Designing a minibinder for an HK97 gp10 family phage protein

The binder covers an exposed strand edge and the neighbouring helices of its target, an HK97 gp10 family phage protein from Oscillospiraceae. This surface mixes hydrophobic patches with charged side chains. All structures and outcomes here come from prediction, and none has been measured.

Target: MSETIPVDGLADAISETLRQYSDDVMDGIKKAEDITAKECKGNLTAASPVGATGKYQKGWKVTVTANTPLKKYTVIHNRQAGLTHLLENGHATRNGGRARAFPHIKPNEEKANAAFETRVEEIIRNGH

Starting binder, 81 residues: KKKKKYLMIFLNLEDGVLGVIAVKVEVDDDDDDDDDEEEVKKAAEKAEKDEEVKKKLEEAAKLGKKFKKLLLEKAAKKLKQ

Structure prediction before any mutation:
């Protein structure tokens, strides 16, 4: 019957263990996010069409836009930002035809999503 | 108006969000090709309000809640050894 009264001490020990486990897992997940973003940038670079200057292919960047104890947001974007949508979806040309769509972002979104989820699941299973 | 695409990785344990989403952002055509960090932050904030992105975040929220539950279960097992 003392369990309910000493619960403060036991609850504190349980809470501290959960906090340590959650901190370790969150740190691991944040690192996995960085790895996933770097991998995605590399995959986008490899999958991007190469123009005369190579600016688009070389233009992929990773920017962390939020990073708090329970949150991390990361954006993969291109310095040639206006080209991203046009190349992915195609566009009308000046000769009355249409430049062909060149999907490179959507396949790499799917790949990055699967990789991130796999990494996170492993971290949760292992505790780090 | 010009359109651009970002790939965003969301991790938010408080809201149970976890996932990678491509988002479309419309910007004025007076922008040059180069984005800076502040411009990307503004676009990310705008994308969070986009209804299509909200749907994808709701799906990610369900997945994130599943992982949060699994996290708690694994932590409880470690306490028992």
């Amino acid at each position: 019957m003392s369990e309910t009264i000493p619960v403060d001490g036991l609850a504190d020990a349980i809470s501290e263990t959960l906090r340590q486990y959650s901190d370790d897992v969150m740190d691991g997940i944040k690192k996995a996010e960085d790895i996933t973003a770097k991998e995605c940038k590399g995959n986008l670079t490899a999958a991007s069409p190469v123009g005369a200057t190579g600016k688009y292919q070389k233009g992929w960047k990773v920017t962390v836009t939020a990073n708090t104890p329970l949150k991390k947001y990361t954006v993969i974007h291109n310095r040639q930002a206006g080209l991203t949508h046009l190349l992915e979806n195609g566009h009308a040309t000046r000769n009355g035809g249409r430049a062909r769509a060149f999907p490179h972002i959507k396949p790499n979104e799917e790949k990055a999503n699967a990789a991130f989820e796999t990494r996170v699941e492993e971290i949760i299973r292992n505790g780090h | 108006k010009k359109k651009k695409k970002y790939l965003m990785i969301f991790l938010n344990l408080e809201d149970g969000v976890l996932g990678v989403i491509a988002v479309k952002v419309e910007v004025d055509d007076d922008d040059d090709d180069d984005d800076d960090e502040e411009e990307v932050k503004k676009a990310a904030e705008k994308a969070e309000k986009d209804e299509e992105v909200k749907k994808k975040l709701e799906e990610a929220a369900k997945l994130g809640k599943k992982f949060k539950k699994l996290l708690l279960e694994k932590a409880a097992k470690k306490l028992k050894q």

Each trial alters the best design so far, and its swaps are kept only if it ranks higher. Swapped residues are the binder's, and the residues they touch are the target's.

Trial 1. What happens with Glu14 to Lys and Leu63 to Lys? Glu14, in a loop, touches Leu70, while Leu63, in the second helix, rests on Glu117.

Result: The design ranks lower. Lys14 finds no steady partner and Lys63 only grazes Glu117, so the lost packing apparently outweighs any charge attraction.

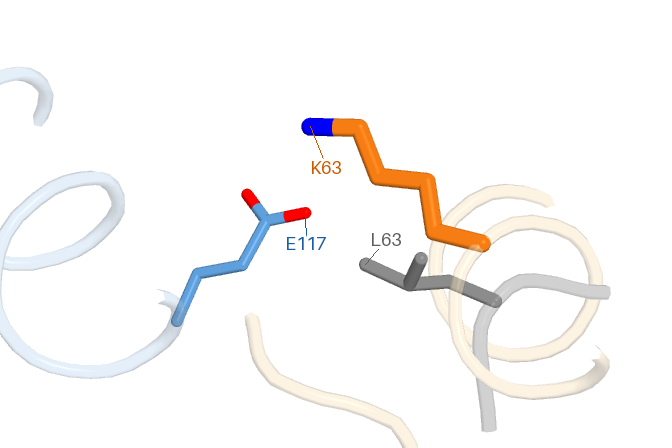
Leu63 to Lys beside target Glu117, with the old side chain gray, the new orange and the target blue. Dashes in these pictures mark polar contacts in a single prediction; only those that persist from model to model count as bonds in the text.

Trial 2. What about Lys1 to Gly and Lys74 to Met? Lys1 has no lasting contact, and Lys74, in the second helix, lies against Tyr21.

Result: This pair comes out ahead in the prediction and is kept. Gly1 stays free, while Met74 reaches Tyr21, Ile124 and Arg125. A hydrophobic chain bridging two target helices is the likelier contributor.

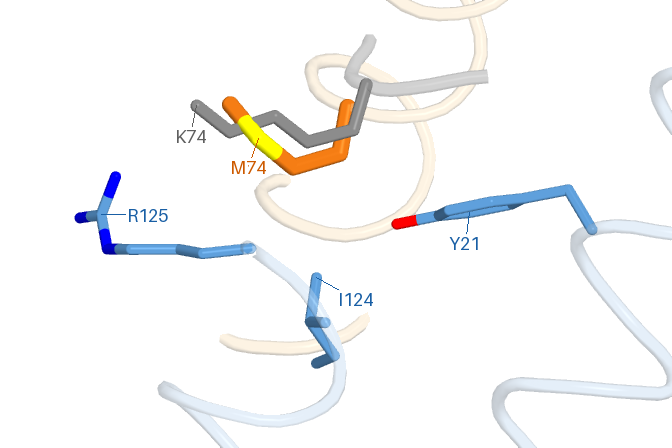
Lys74 to Met with target Tyr21, Ile124 and Arg125.

Trial 3. How do Met8 to Ile and Leu79 to Ala fare? Met8, in the first strand, touches Val75. Leu79, late in the second helix, covers Ile14, Thr17 and Leu18.

Result: The swaps are predicted to be tolerated, ranking about level, and are not kept. Ile8 still meets Val75. Ala79 retains only Thr17, suggesting that the helix tip contributes little here.

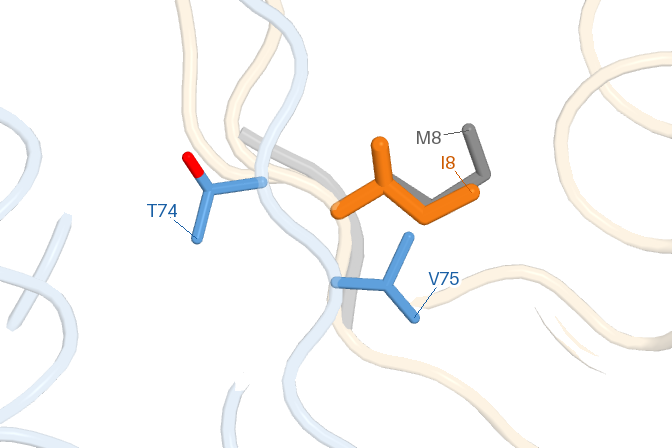
Met8 to Ile with target Thr74 and Val75.

Trial 4. What follows from Leu13 to Asp and Leu18 to Ile? Leu13 pairs its backbone with Leu70, and Leu18, in the second strand, contacts Phe116 and Val120.

Result: The design ranks higher, and both swaps stay. Ile18 keeps the same partners, while Asp13 meets Lys71 and hydrogen-bonds to Tyr73. The binder's first strand shifts its pairing by one residue, bringing its Met8 against Leu44 and Ile76. This new alignment may explain the gain.

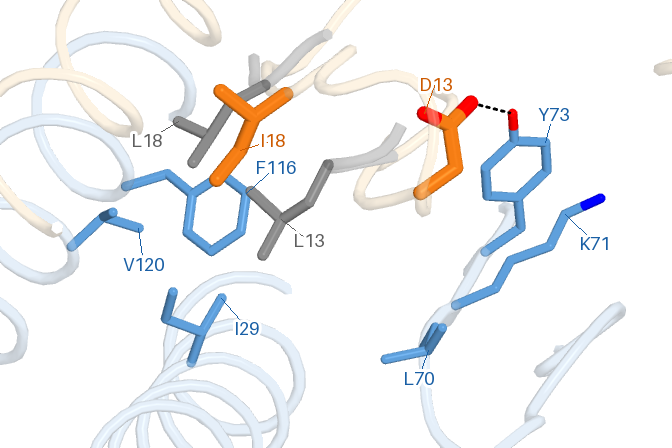
Leu13 to Asp and Leu18 to Ile, the old binder overlaid on the new pose, with target Lys71, Tyr73, Phe116 and Val120.

Trial 5. What do Asp13 to Asn and Leu71 to Ala do? Asp13 holds Lys71 and Tyr73. The binder's Leu71, in the second helix, sits among Tyr21, Val25 and Ile124.

Result: The design falls far behind in the prediction. Asn13 merely brushes Leu70, and Ala71 scarcely reaches Tyr21 and Ile124. The lost hydrogen bond, the thinner packing or both could be responsible.

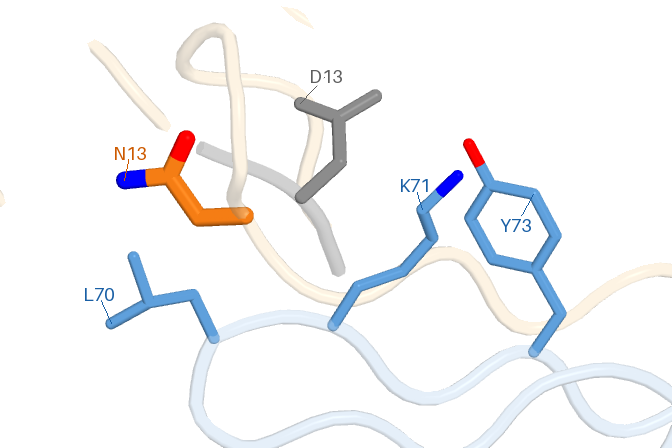
Asp13 to Asn with target Leu70, Lys71 and Tyr73.

Trial 6. What about Met8 to Tyr and Ile18 to Arg? Met8 now touches Cys40, Leu44, Ile76 and Glu109, and Ile18 rests on Phe116 and Val120.

Result: The pair is predicted to be very damaging. Tyr8 keeps the strand pairing but trades Leu44 for Ile105. Arg18 makes no stable contact, probably because its charge suits that hydrophobic patch poorly.

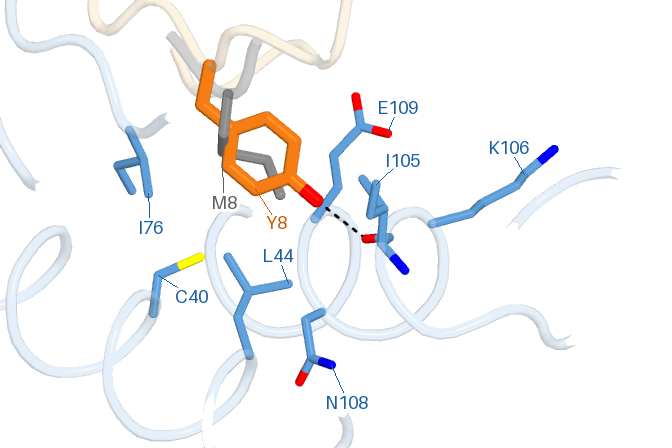
Met8 to Tyr with target Cys40, Leu44, Ile76 and Ile105.

Trial 7. How do Ile21 to Thr and Leu71 to His fare? Ile21, in the second strand, grazes Glu109, while Leu71 contacts Tyr21, Val25 and Ile124.

Result: They rank lower. Thr21 remains peripheral. His71 keeps Tyr21 and hydrogen-bonds to the Ser22 backbone but leaves Val25 and Ile124, plausibly a poor exchange for hydrophobic packing.

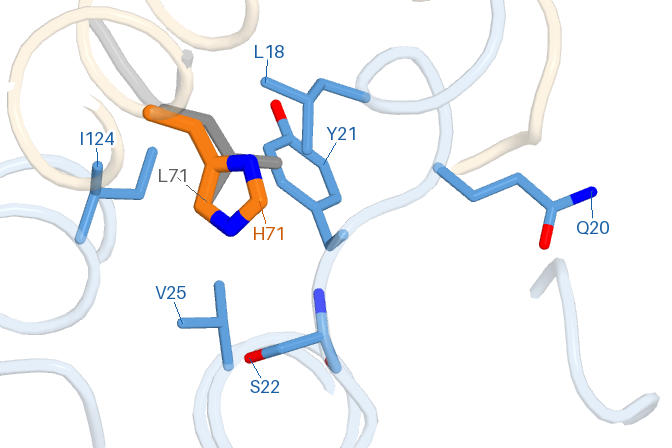
Leu71 to His with target Tyr21, Ser22, Val25 and Ile124.

Trial 8. What happens with Ile21 to Tyr and Glu48 to Asp? Ile21 lightly touches Glu109, and Glu48, in the first helix, just reaches Tyr73.

Result: The design comes out behind in the prediction. Tyr21 gains nothing and Asp48 loses touch with the target. Such small contact changes do not explain the drop.

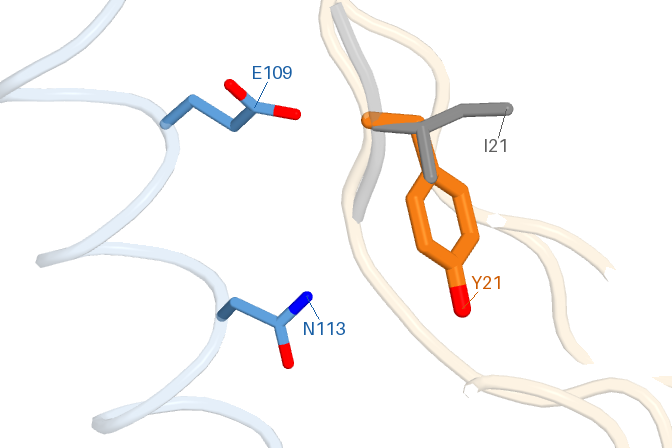
Ile21 to Tyr with target Glu109 and Asn113.

Trial 9. What follows from Leu7 to Pro and Glu14 to Leu? Leu7, in the first strand, lies on Val75. Glu14 touches Leu70 and pairs with its backbone.

Result: The design ranks far lower. Pro7 makes only glancing contacts, Leu14 moves to Met26, and binder Tyr6 loses its bond to Thr84. Proline may distort the strand, though the loop swap could also matter.

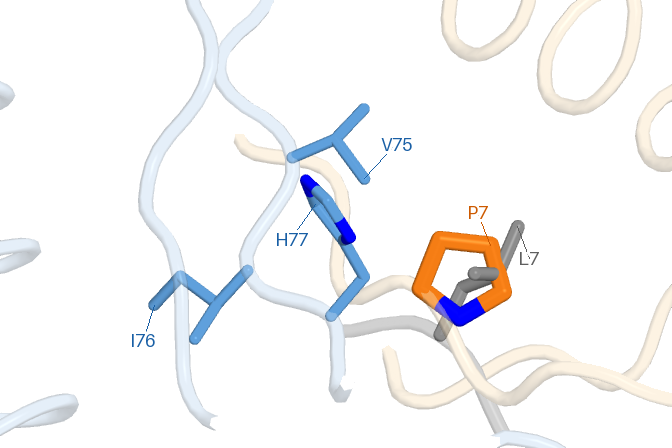
Leu7 to Pro with target Val75, Ile76 and His77.

Trial 10. What do Val20 to His and Glu48 to Phe do? Val20, in the second strand, nestles against Ala112, Asn113 and Phe116, while Glu48 skims Tyr73.

Result: The prediction puts this pair far behind. His20 hydrogen-bonds to Glu109 and Asn113 but leaves Phe116. Phe48 settles on Tyr73 as binder Asp13 loses its packing there. The new contacts may displace more useful ones.

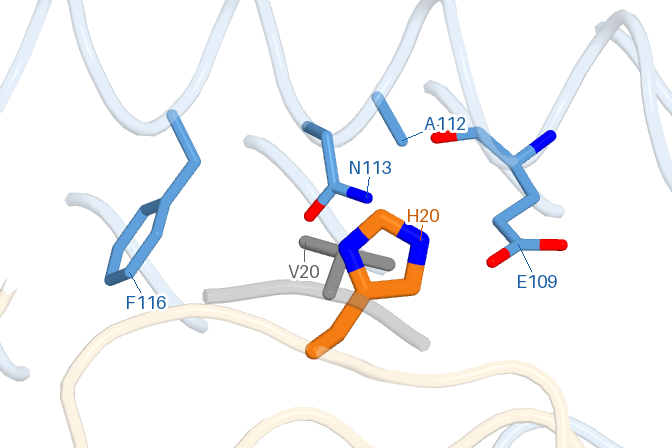
Val20 to His with target Glu109, Ala112, Asn113 and Phe116.

Trial 11. What about Ala22 to Tyr and Ala44 to Phe? Ala22, in the second strand, touches Glu109 and makes a backbone hydrogen bond to it. Ala44, in the first helix, brushes Val75.

Result: Together they are predicted to be very damaging. Tyr22 adds Ile105 and Phe44 reaches Tyr73, but binder Lys4 and Tyr6 lose contacts around Thr84, His85 and Glu88. The added bulk may push the first strand aside.

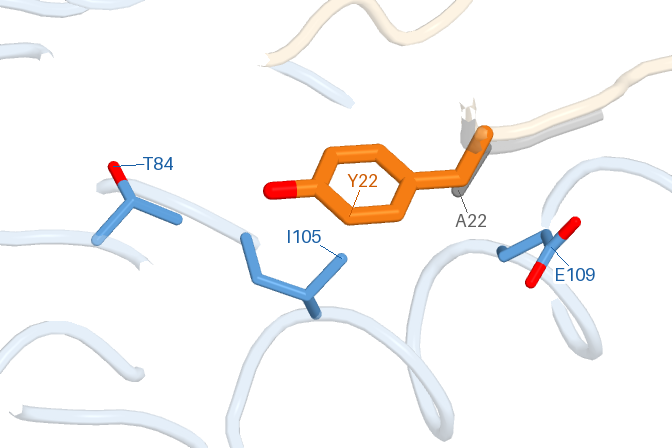
Ala22 to Tyr with target Thr84, Ile105 and Glu109.

Trial 12. How do Phe67 to Leu and Met74 to Lys fare? In the second helix, Phe67 spans Glu117, Val120, Glu121 and Ile124, while Met74 touches Tyr21, Ile124 and Arg125.

Result: The design ranks lower. Leu67 retains only Val120 and Ile124, and Lys74 bonds to the Arg125 backbone but gives up Ile124. Reduced coverage of this target helix is a likely cause.

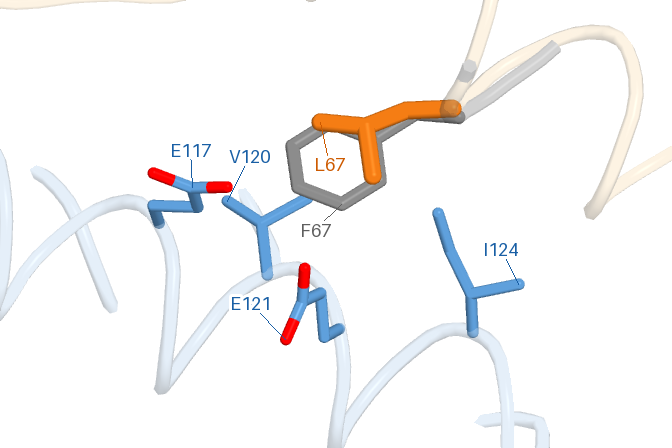
Phe67 to Leu with target Glu117, Val120, Glu121 and Ile124.

Trial 13. What happens with Tyr6 to Leu and Leu79 to Ala? Tyr6 sits among Thr84, His85, Glu88 and Ile105 and hydrogen-bonds to Asn89. Leu79 covers Ile14, Thr17 and Leu18.

Result: The pair comes out behind in the prediction. Leu6 preserves the packing without the Asn89 bond, and Ala79 loses Leu18. Since Ala79 was tolerated earlier, albeit in another setting, the missing tyrosine hydroxyl is the likelier cause.

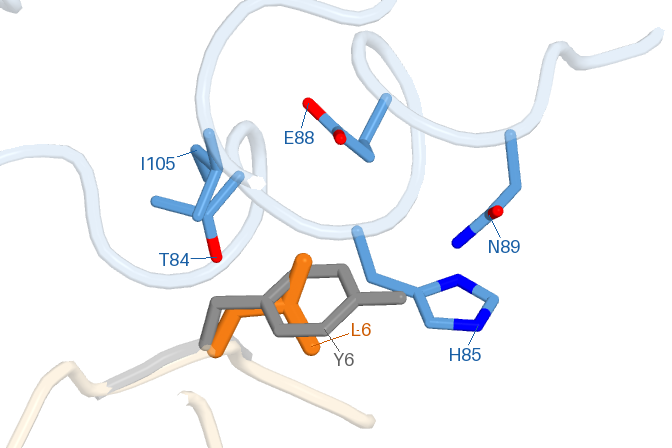
Tyr6 to Leu with target Thr84, His85, Glu88 and Asn89.

Trial 14. What do Tyr6 to Trp and Asp13 to Val do? Near opposite ends of the first strand, Tyr6 hydrogen-bonds to Thr84 and Asn89, and Asp13 to Tyr73.

Result: The design ranks far lower. All these bonds disappear, Trp6 only skims the surface and Val13 turns to Met26. The strand seems to lose its anchoring at both ends.

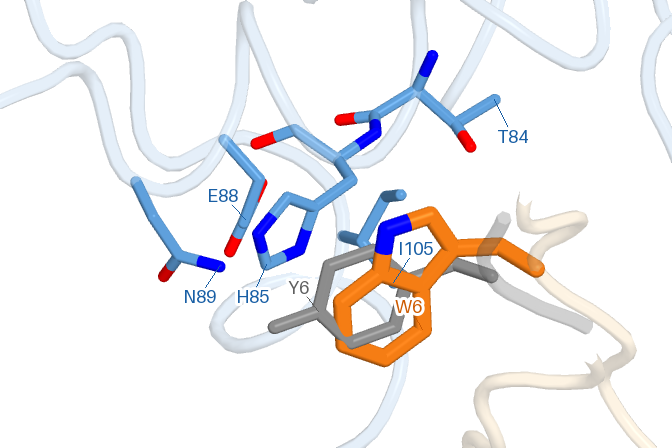
Tyr6 to Trp with target Thr84, His85, Glu88 and Asn89.

Trial 15. What about Val20 to Phe and Glu37 to Phe? Val20 contacts Ala112, Asn113 and Phe116, and Glu37, in the first helix, touches Thr63.

Result: This design lands far behind in the prediction. Phe37 adds Thr65. Phe20 reaches Thr36 and Ala37 while binder Phe10 loses them, suggesting that the two rings compete for one space.

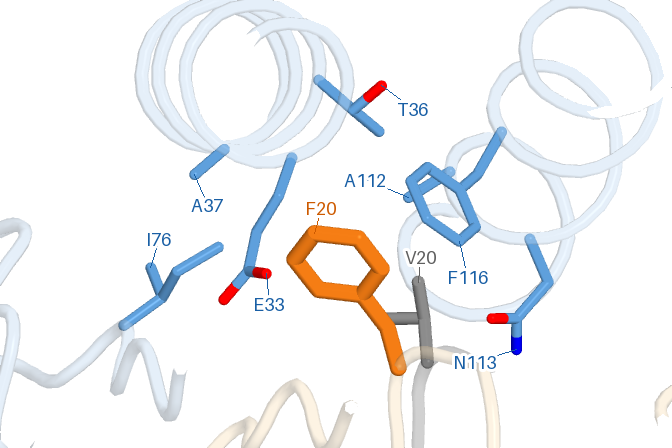
Val20 to Phe with target Thr36, Ala37, Ile76 and Phe116.

Trial 16. What follows from Lys4 to Arg and Ile9 to Val? In the first strand, Lys4 leans on His85 and Ile9 on Val75.

Result: These conservative swaps are predicted to be very damaging. Both new residues make only faint contact, and binder Asp13 loses its Tyr73 bond. The strand's fit may be sensitive to small changes in shape.

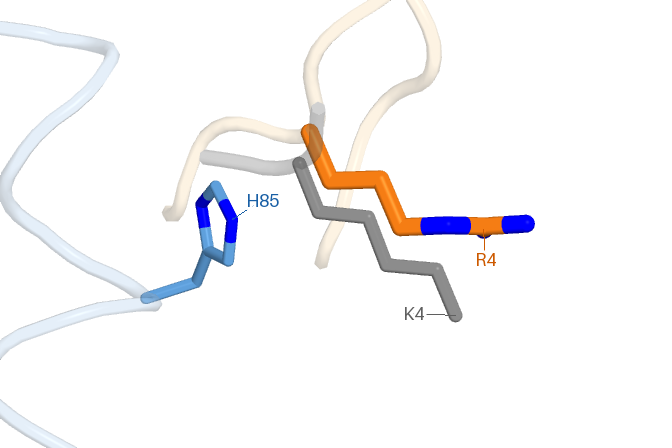
Lys4 to Arg with target His85.

Trial 17. How do Ala44 to Val and Leu71 to Met fare? Ala44 brushes Val75, and Leu71 lies among Tyr21, Val25 and Ile124.

Result: The pair is predicted to be advantageous and is kept. Val44 grazes Tyr73 and Val75, Met71 keeps the same partners, and binder Phe10 gains Ala112. A snugger fit is possible, but the contacts do not clearly explain the gain.

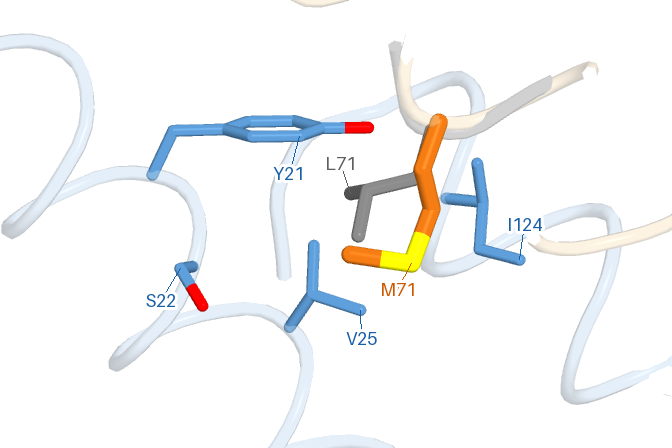
Leu71 to Met with target Tyr21, Val25 and Ile124.

The best design overall carries Lys1 to Gly, Leu13 to Asp, Leu18 to Ile, Ala44 to Val, Leu71 to Met and Lys74 to Met. It ranks far higher than the start, and its interface is predicted with confidence.

Final binder: GKKKKYLMIFLNDEDGVIGVIAVKVEVDDDDDDDDDEEEVKKAVEKAEKDEEVKKKLEEAAKLGKKFKKLMLEMAAKKLKQ

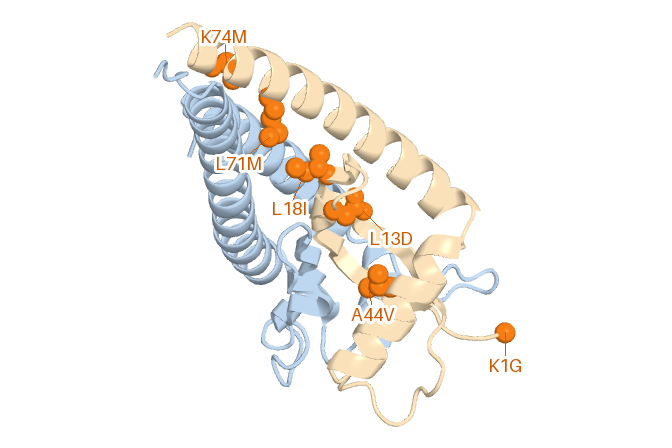
The final complex, target pale blue and binder pale orange, with side chains that differ from the start as orange spheres.

What does this target want from a binder? The predictions favor a strand whose backbone pairs with target Leu70, Lys72, Thr74 and Ile76. Binder Met8 and Phe10 supply its hydrophobic packing, flanked by hydrogen bonds from Tyr6 and Asp13. On the binder's second strand, they favor modest nonpolar side chains: Ile18, Val20 and Ala22. On its second helix, they favor Phe67, Met71 and Met74 covering the patch around target Tyr21 and Ile124.

Because swaps came in pairs, individual effects remain inferences. Still, the predictions argue against proline in the pairing strand, rings at binder positions 20 and 22, positive charge at 18 or 74, and small or polar residues at 71. Above all, they disfavor new contacts that displace the first strand's existing ones.